An isoleucine on a helix of the target, where both helices of the starting minibinder meet the surface, is the most distinctive residue of this site. The target is a membrane lipoprotein from an unclassified Caudoviricetes phage, possibly just one domain of it. Structures and binding effects here are all predictions and may be mistaken.

Target: MLPNLQKSYPVLISSVLLGCGNPVILSESYSTEQQAVVRFLKDNIITLKILTSQQEMLGWVLKCGDGFKHTVAEVGGLSNILTPPKVSGCKVSALVHTHPRVPKGYTVDFFSEEDIKTTYRWNSYILSQENCNIRFGSKLKNRDGTLLGKLKFCK

Starting binder: NLDAEIEKLREKVKKAVKKEKNDIRKEYAEEIKTSDLKEESKQQLQQELDRVEATAYYQLQRIIRKMKQ

Predicted starting complex, target first:
Amino acid sequence: MLPNLQKSYPVLISSVLLGCGNPVILSESYSTEQQAVVRFLKDNIITLKILTSQQEMLGWVLKCGDGFKHTVAEVGGLSNILTPPKVSGCKVSALVHTHPRVPKGYTVDFFSEEDIKTTYRWNSYILSQENCNIRFGSKLKNRDGTLLGKLKFCK
Amino acid sequence: NLDAEIEKLREKVKKAVKKEKNDIRKEYAEEIKTSDLKEESKQQLQQELDRVEATAYYQLQRIIRKMKQ
Repeated sequence: MLPNLQKSYPVLISSVLLGCGNPVILSESYSTEQQAVVRFLKDNIITLKILTSQQEMLGWVLKCGDGFKHTVAEVGGLSNILTPPKVSGCKVSALVHTHPRVPKGYTVDFFSEEDIKTTYRWNSYILSQENCNIRFGSKLKNRDGTLLGKLKFCK
Repeated sequence: NLDAEIEKLREKVKKAVKKEKNDIRKEYAEEIKTSDLKEESKQQLQQELDRVEATAYYQLQRIIRKMKQ
């Protein structure tokens, strides 16, 4: 699926330069929300493995016209207040973030209470780094969401 | 000292990028051998290799900037 649709160019990021020193940098366009989410995770695999093993990584997917673009990864924990990016011509489509490896916790794979709240504002995707499982949530009533599969490149 | 820590991190990322690129090449190996559109598959492979490397070093530079603050 991915090799069929993407243009060959070396630039990973299409930039929108707005605001005071905090530009929103966007990826190339993908056909679906899930495709953009998977590309966000795959493109940042070195960050996940080397640079943020004990921290969460976070990104957004925006619908821009008929396509979907993801933001640059942000490293750190989710805050009490998420500030979605504002990009002209785009609407926030999804939030994606990662749960780092932690000692002994079966909530690693599942949505936290704060994660559940975010599913009422946006489609939400979580990657468990421990098990490399990706889950989808929308307007969740519990932690489970929908298991979409295992991302082999995560290991 | 800080410079030594930064260089250690650069080497760690360099090794991880090399390993990931090799894994990607393995994923594409069968497609390239059997594809009727071998040049397109080779271009897709090269794009994937470039993307992984560029993203890794972009984030590394952001982290290095934070370490120097």

That isoleucine is Ile46, part of a hydrophobic strip with the target's Ile45, Ile50 and Leu51. Nearby are its charged Glu28, Arg39 and Asp43, and a strand carrying Ala73 and Glu74. Each round makes substitutions in the binder and is compared with the working design, the best so far.

Round 1 tries Ala54Tyr + Ile63Leu on helix 2. Ala54 has no lasting contact, while Ile63 rests against the target's Leu51. The pair is predicted to impair binding severely, and no reliable binding mode emerges. Tyrosine may be too bulky, or leucine the wrong shape, but the two effects cannot be separated.

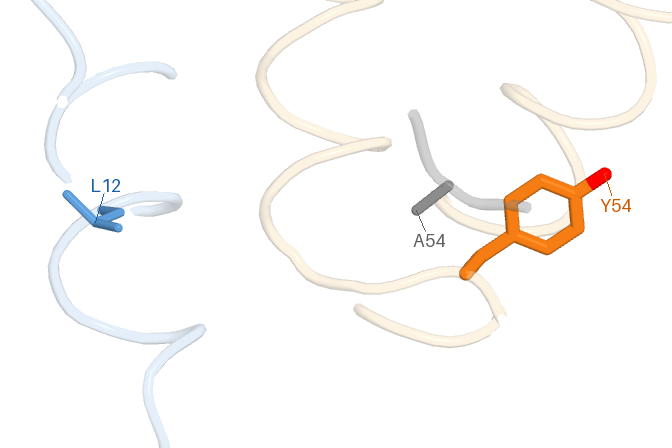
Ala54Tyr near the target's Leu12, with the old side chain in gray, the new one in orange and target residues in blue. These views use one predicted model apiece and draw its polar contacts as dashes; the text goes by what most predictions agree on, which may be fewer bonds.

Round 2 makes Ile24Met + Glu27Asp on helix 1. Ile24 has no regular partner, and Glu27 only grazes the target's Lys42. The variant is a far better predicted binder and becomes the working design. Met24 brushes Lys42, and Asp27 holds no contact. The binder shifts, however: its Asp23 forms a salt bridge with the target's Lys155, and its Glu48 and Leu60 pack against the target's Arg39 and Leu51, respectively. The gain may come from this reseating, since the new side chains touch so little.

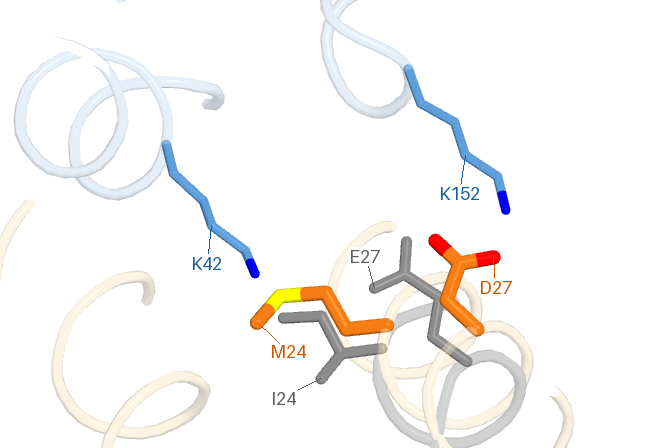
Ile24Met and Glu27Asp with the target's Lys42 and Lys152.

Round 3 tests Thr55Ala + Gln59Met in the middle of helix 2. Thr55 lies against the target's Asp43 and Asn44, while Gln59 touches its Thr47 and hydrogen bonds to its Ala73 backbone. This is predicted to diminish binding sharply, leaving the binder's placement uncertain. Alanine offers less surface and methionine lacks the amide, so either could loosen the helix.

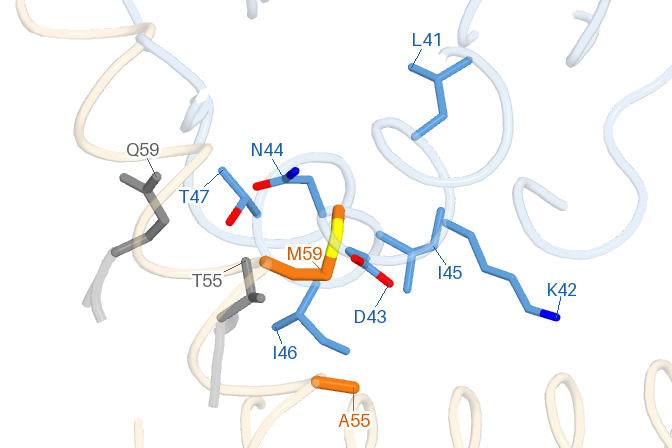
Thr55Ala and Gln59Met overlaid on the earlier pose, along target residues Leu41 to Thr47.

Round 4 introduces Glu48His + Arg51Tyr, also on helix 2. Glu48 forms salt bridges with the target's Arg39 and Lys42. Arg51 does so with its Glu28 and Asp43, despite lying close to the positive Arg39. The result is a much poorer predicted binder with no dependable pose. Two largely neutral rings probably cannot replace this network of complementary charges.

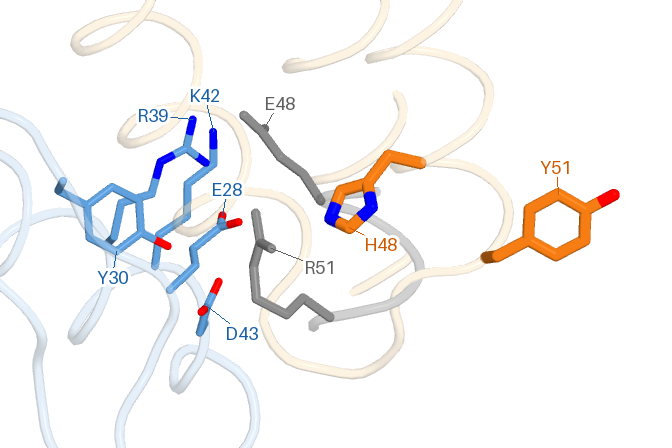
Glu48His and Arg51Tyr overlaid on the earlier pose, near the target's Glu28, Arg39, Lys42 and Asp43.

In round 5 the substitutions are Ala16Ser + Glu48Met. Ala16, on helix 1, nestles against the target's Ile46 and Ile50, and Glu48 pairs with its Arg39 and Lys42. Together they are predicted to impair binding greatly, and no clear complex forms. Serine brings a hydroxyl to a greasy surface, while methionine removes a charge from a polar one. Both are plausible costs.

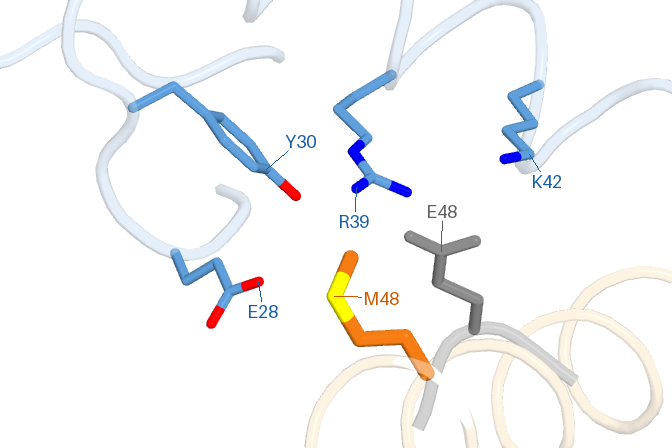
Glu48Met overlaid on the earlier pose, beside the target's Arg39 and Lys42.

Round 6 pairs Leu9Lys + Thr55Glu. Leu9, early in helix 1, contacts the target's Leu51, and Thr55 its Asp43 and Asn44. This variant is a poorer predicted binder. Lys9 finds no partner, and Glu55 touches only Asp43, placing acid against acid. The binder's Asp23 salt bridge and Leu60 packing also disappear. Lost hydrophobic contact and charge repulsion could both contribute.

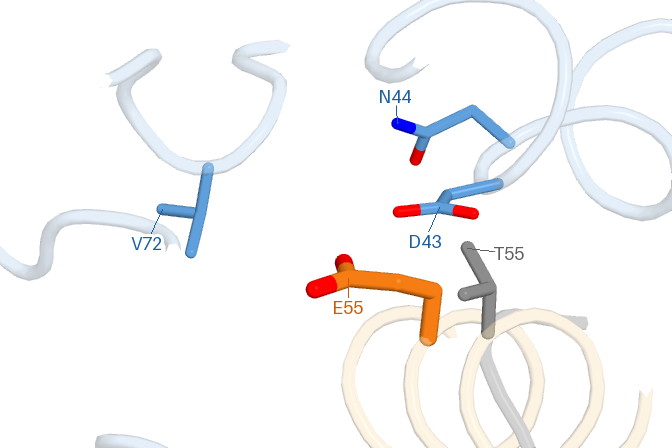
Thr55Glu with the target's Asp43, Asn44 and Val72.

Round 7 brings Lys12Phe + Glu48Val. Lys12, on helix 1, leans on the target's Ile50, while Glu48 still bridges to its Arg39 and Lys42. The combination is predicted to diminish binding heavily, with no trustworthy pose. Phenylalanine might crowd Ile50, but losing the acid at position 48 is a suspect shared with rounds 4 and 5.

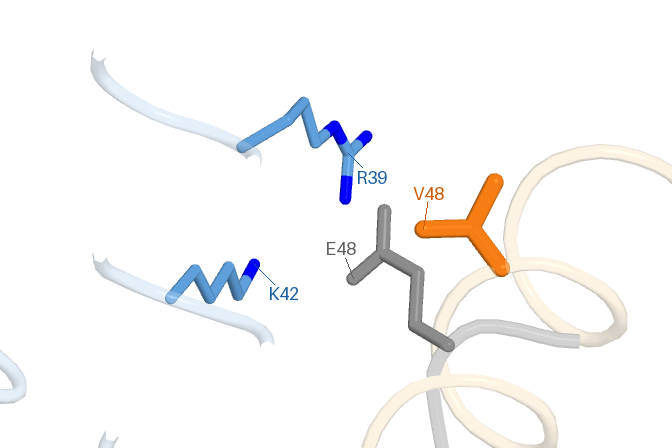
Glu48Val overlaid on the earlier pose, next to the target's Arg39 and Lys42.

Round 8 makes Val52Ile + Ile63Met on helix 2. Val52 skims the target's Lys42, Asp43, Ile45 and Ile46, and Ile63 sits against its Leu51. The pair is predicted to improve binding and is carried forward. Both new residues keep the same partners. The pose moves, and the binder's Val13 and Leu60 leave the target's Leu51 while its Asp23 loses the salt bridge. A slightly larger Ile52 or more flexible Met63 may fit better, though the contacts do not explain the gain.

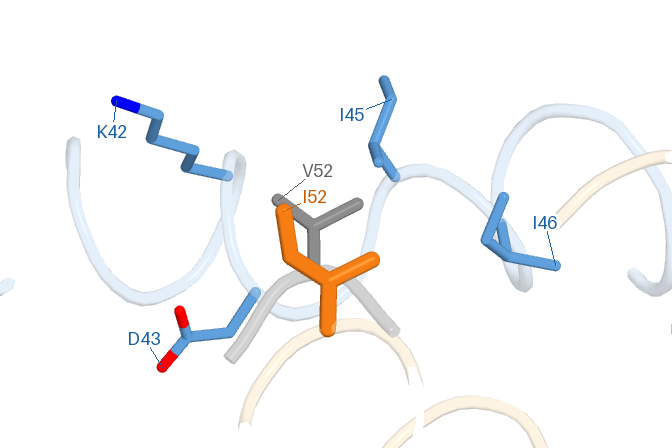
Val52Ile with the target's Lys42, Asp43, Ile45 and Ile46.

Round 9 tries Glu48Trp + Arg51Gly. Glu48 pairs with the target's Arg39 and Lys42. Arg51 now bridges to its Asp43, hydrogen bonds to its Ser8 and lies against its Pro10 and Arg39. The variant is a far poorer predicted binder and cannot be placed with confidence. Both charges are gone, and glycine also tends to destabilize helices, which may add to the loss.

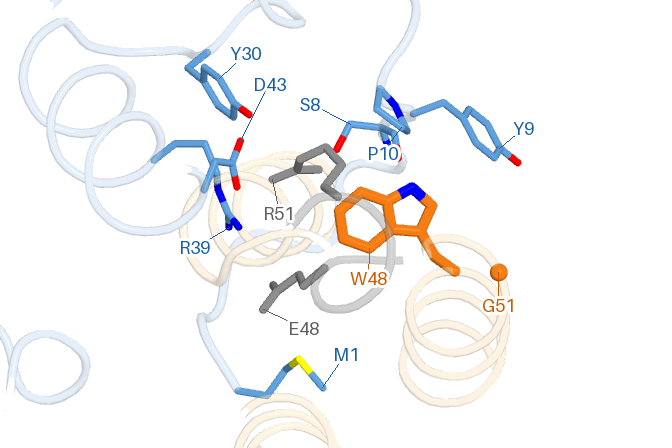
Glu48Trp and Arg51Gly overlaid on the earlier pose, near the target's Ser8, Pro10, Arg39 and Asp43.

Round 10 tests Met24Asp + Asp27Tyr. Met24 by now rests on the target's Lys42, while Asp27 has no persistent contact. This is predicted to impair binding drastically, and the pose becomes unreliable. Aspartate might seem a match for a lysine, but it is short and weak at forming helices, and methionine may be supplying useful nonpolar surface. Tyrosine's bulk could equally be responsible.

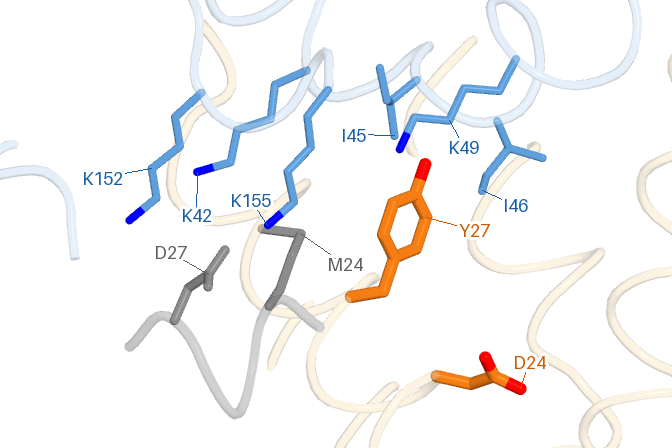
Met24Asp and Asp27Tyr overlaid on the earlier pose, near the target's Lys42, Ile45, Lys49 and Lys152.

Round 11 combines Leu9Arg + Gln43Arg. Leu9 packs against the target's Leu51, and the binder's Gln43, on helix 2, just reaches the target's Lys7. The outcome is a much poorer predicted binder in which neither arginine keeps a contact. As in round 6, a charge at position 9 gives up hydrophobic packing, and Arg43 may also be repelled by Lys7.

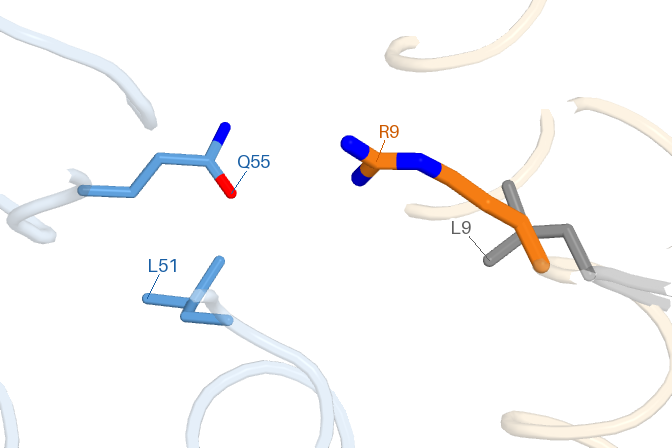
Leu9Arg with the target's Leu51 and Gln55.

Round 12 introduces Glu20Val + Arg65Glu. Glu20, on helix 1, lies over the target's Ile45 and Ile46 and forms a salt bridge with its Lys49. Arg65, late in helix 2, has no stable contact. The pair is predicted to boost binding and joins the working design. Val20 packs against Ile46 and Lys49, while Glu65 stays unengaged. As the pose shifts, the binder's Asp23 and Asp27 meet the target's Phe153, and Asp27 bridges to its Lys152. Valine may suit the hydrophobic strip well enough to outweigh the lost salt bridge, although Glu65 could contribute indirectly.

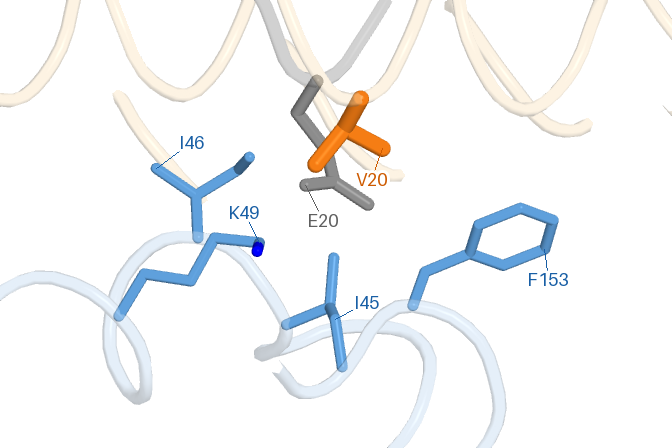
Glu20Val with the target's Ile45, Ile46, Lys49 and Phe153.

Round 13 makes Asp50Glu + Glu53Thr, at helix 2 positions that have no consistent contact with the target. The substitutions are predicted to diminish binding greatly, and no convincing pose remains. Interface contacts offer no explanation. Threonine's lower helix propensity is one possibility.

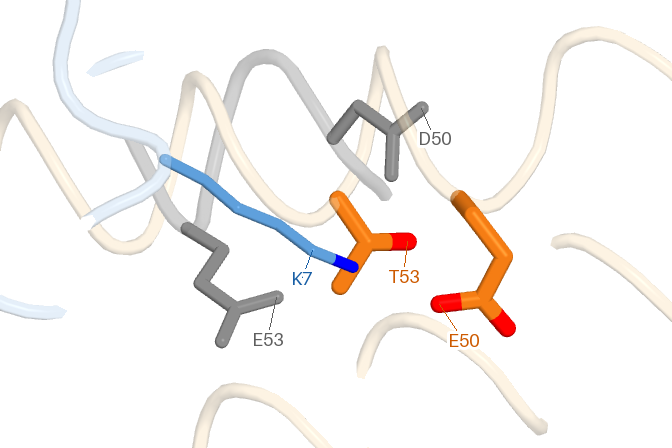
Asp50Glu and Glu53Thr overlaid on the earlier pose, with the target's Lys7.

Round 14 tries Tyr57Asn + Gln59Leu. Tyr57 has no lasting partner, while Gln59 hydrogen bonds to the target's Ala73 backbone. The pair is predicted to impair binding. Asn57 makes no contact, and Leu59 packs against the target's Thr47 but cannot form the hydrogen bond. The binder's Val20 gains contact with the target's Ile45, while its Arg62 loses a salt bridge to the target's Glu74. As with methionine in round 3, a nonpolar side chain seems an inadequate replacement for the amide.

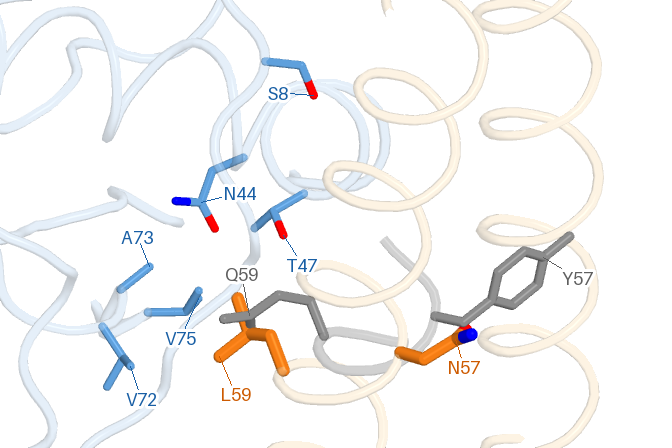
Tyr57Asn and Gln59Leu near the target's Ser8, Thr47, Val72 and Ala73.

Round 15 tests Asp27Ser + Ala54Val. Asp27 bridges to the target's Lys152 and touches its Phe153, and Ala54 lightly brushes its Ser8. This gives a far poorer predicted binder with no well-defined position. Serine cannot keep the salt bridge, and position 54 is enlarged as in round 1, so either may be the cause.

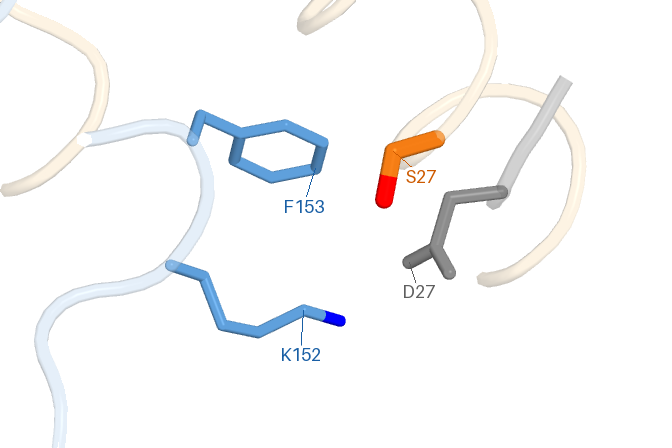
Asp27Ser overlaid on the earlier pose, beside the target's Lys152 and Phe153.

Round 16 pairs Asp50Tyr + Met63Val. The binder's Asp50 has no steady partner, while Met63 now reaches the target's Ile50 and Val75. The variant is predicted to impair binding severely and yields no reliable pose. Valine may be too short to span those residues. Round 13 also replaced Asp50, however, so a hidden role for that aspartate remains possible.

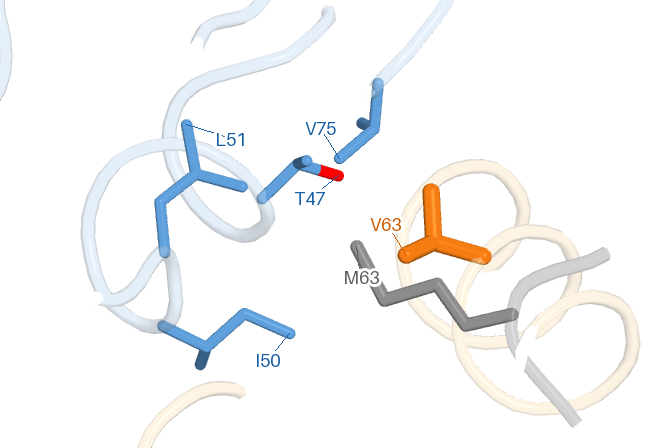
Met63Val overlaid on the earlier pose, among the target's Thr47, Ile50, Leu51 and Val75.

Round 17 makes Asp27Glu + Arg62Lys. Asp27 engages the target's Lys152 and Phe153, while Arg62, on helix 2, hydrogen bonds to its Ala73 backbone and bridges to its Glu74. Predicted binding is essentially unchanged, so the working design stays. Glu27 keeps both contacts, whereas Lys62 keeps neither. Either acid appears to serve at position 27, and the arginine's contacts may be dispensable, unless two effects cancel.

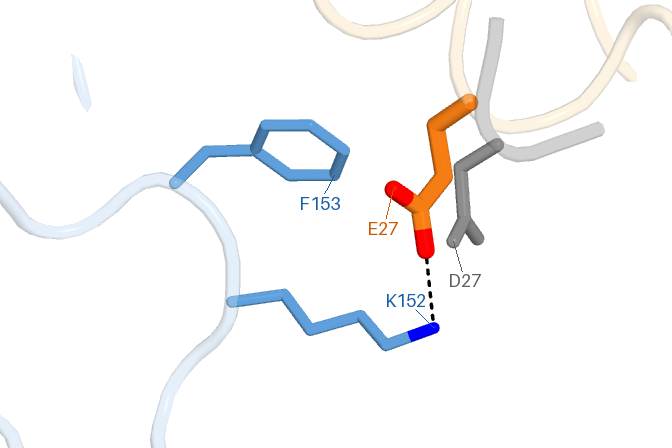
Asp27Glu with the target's Lys152 and Phe153.

The best design overall comes from round 12 and carries Glu20Val + Ile24Met + Glu27Asp + Val52Ile + Ile63Met + Arg65Glu. It is a far better predicted binder than the start, with a confidently modelled interface.

Its sequence is: NLDAEIEKLREKVKKAVKKVKNDMRKDYAEEIKTSDLKEESKQQLQQELDRIEATAYYQLQRMIEKMKQ

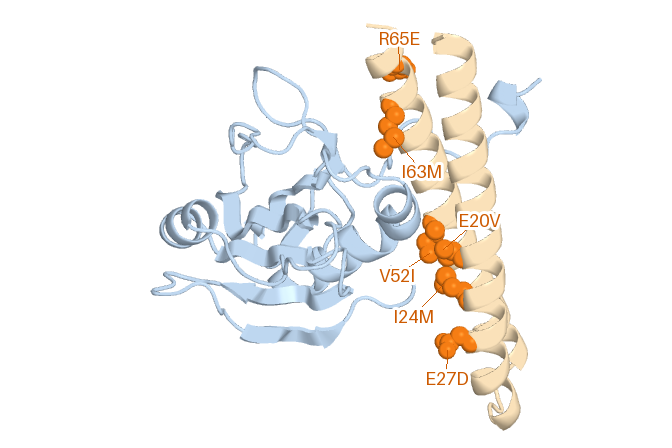
The whole complex, with the target in pale blue, the binder in pale orange and side chains that differ from the start as orange spheres.

Because every substitution came with another, the preferences at single positions are inferences. The predictions favor small to medium nonpolar side chains over the target's Ile45, Ile46 and Ile50, supplied by the binder's Val13, Ala16, Val17, Val20, Ile52 and Ala56. They also favor a long, flexible Met63 reaching the target's Ile50 and Val75, and Met24 against its Phe153.

Around this core, the predictions favor matched polar groups. The binder's Glu48 faces the target's Arg39, its Arg51 pairs with the target's Glu28 and Asp43, and an acid at position 27 meets the target's Lys152. A compact, neutral Thr55 suits the target's Asp43 and Asn44, and Gln59 offers an amide to its Ala73 backbone.

On the binder, the predictions argue against neutralizing positions 48 or 51, putting a positive charge at 9 or an acid at 24 or 55, enlarging Ala54, and making 59 nonpolar. They also favor leaving Asp50 alone, even though it shows no steady contact with the target.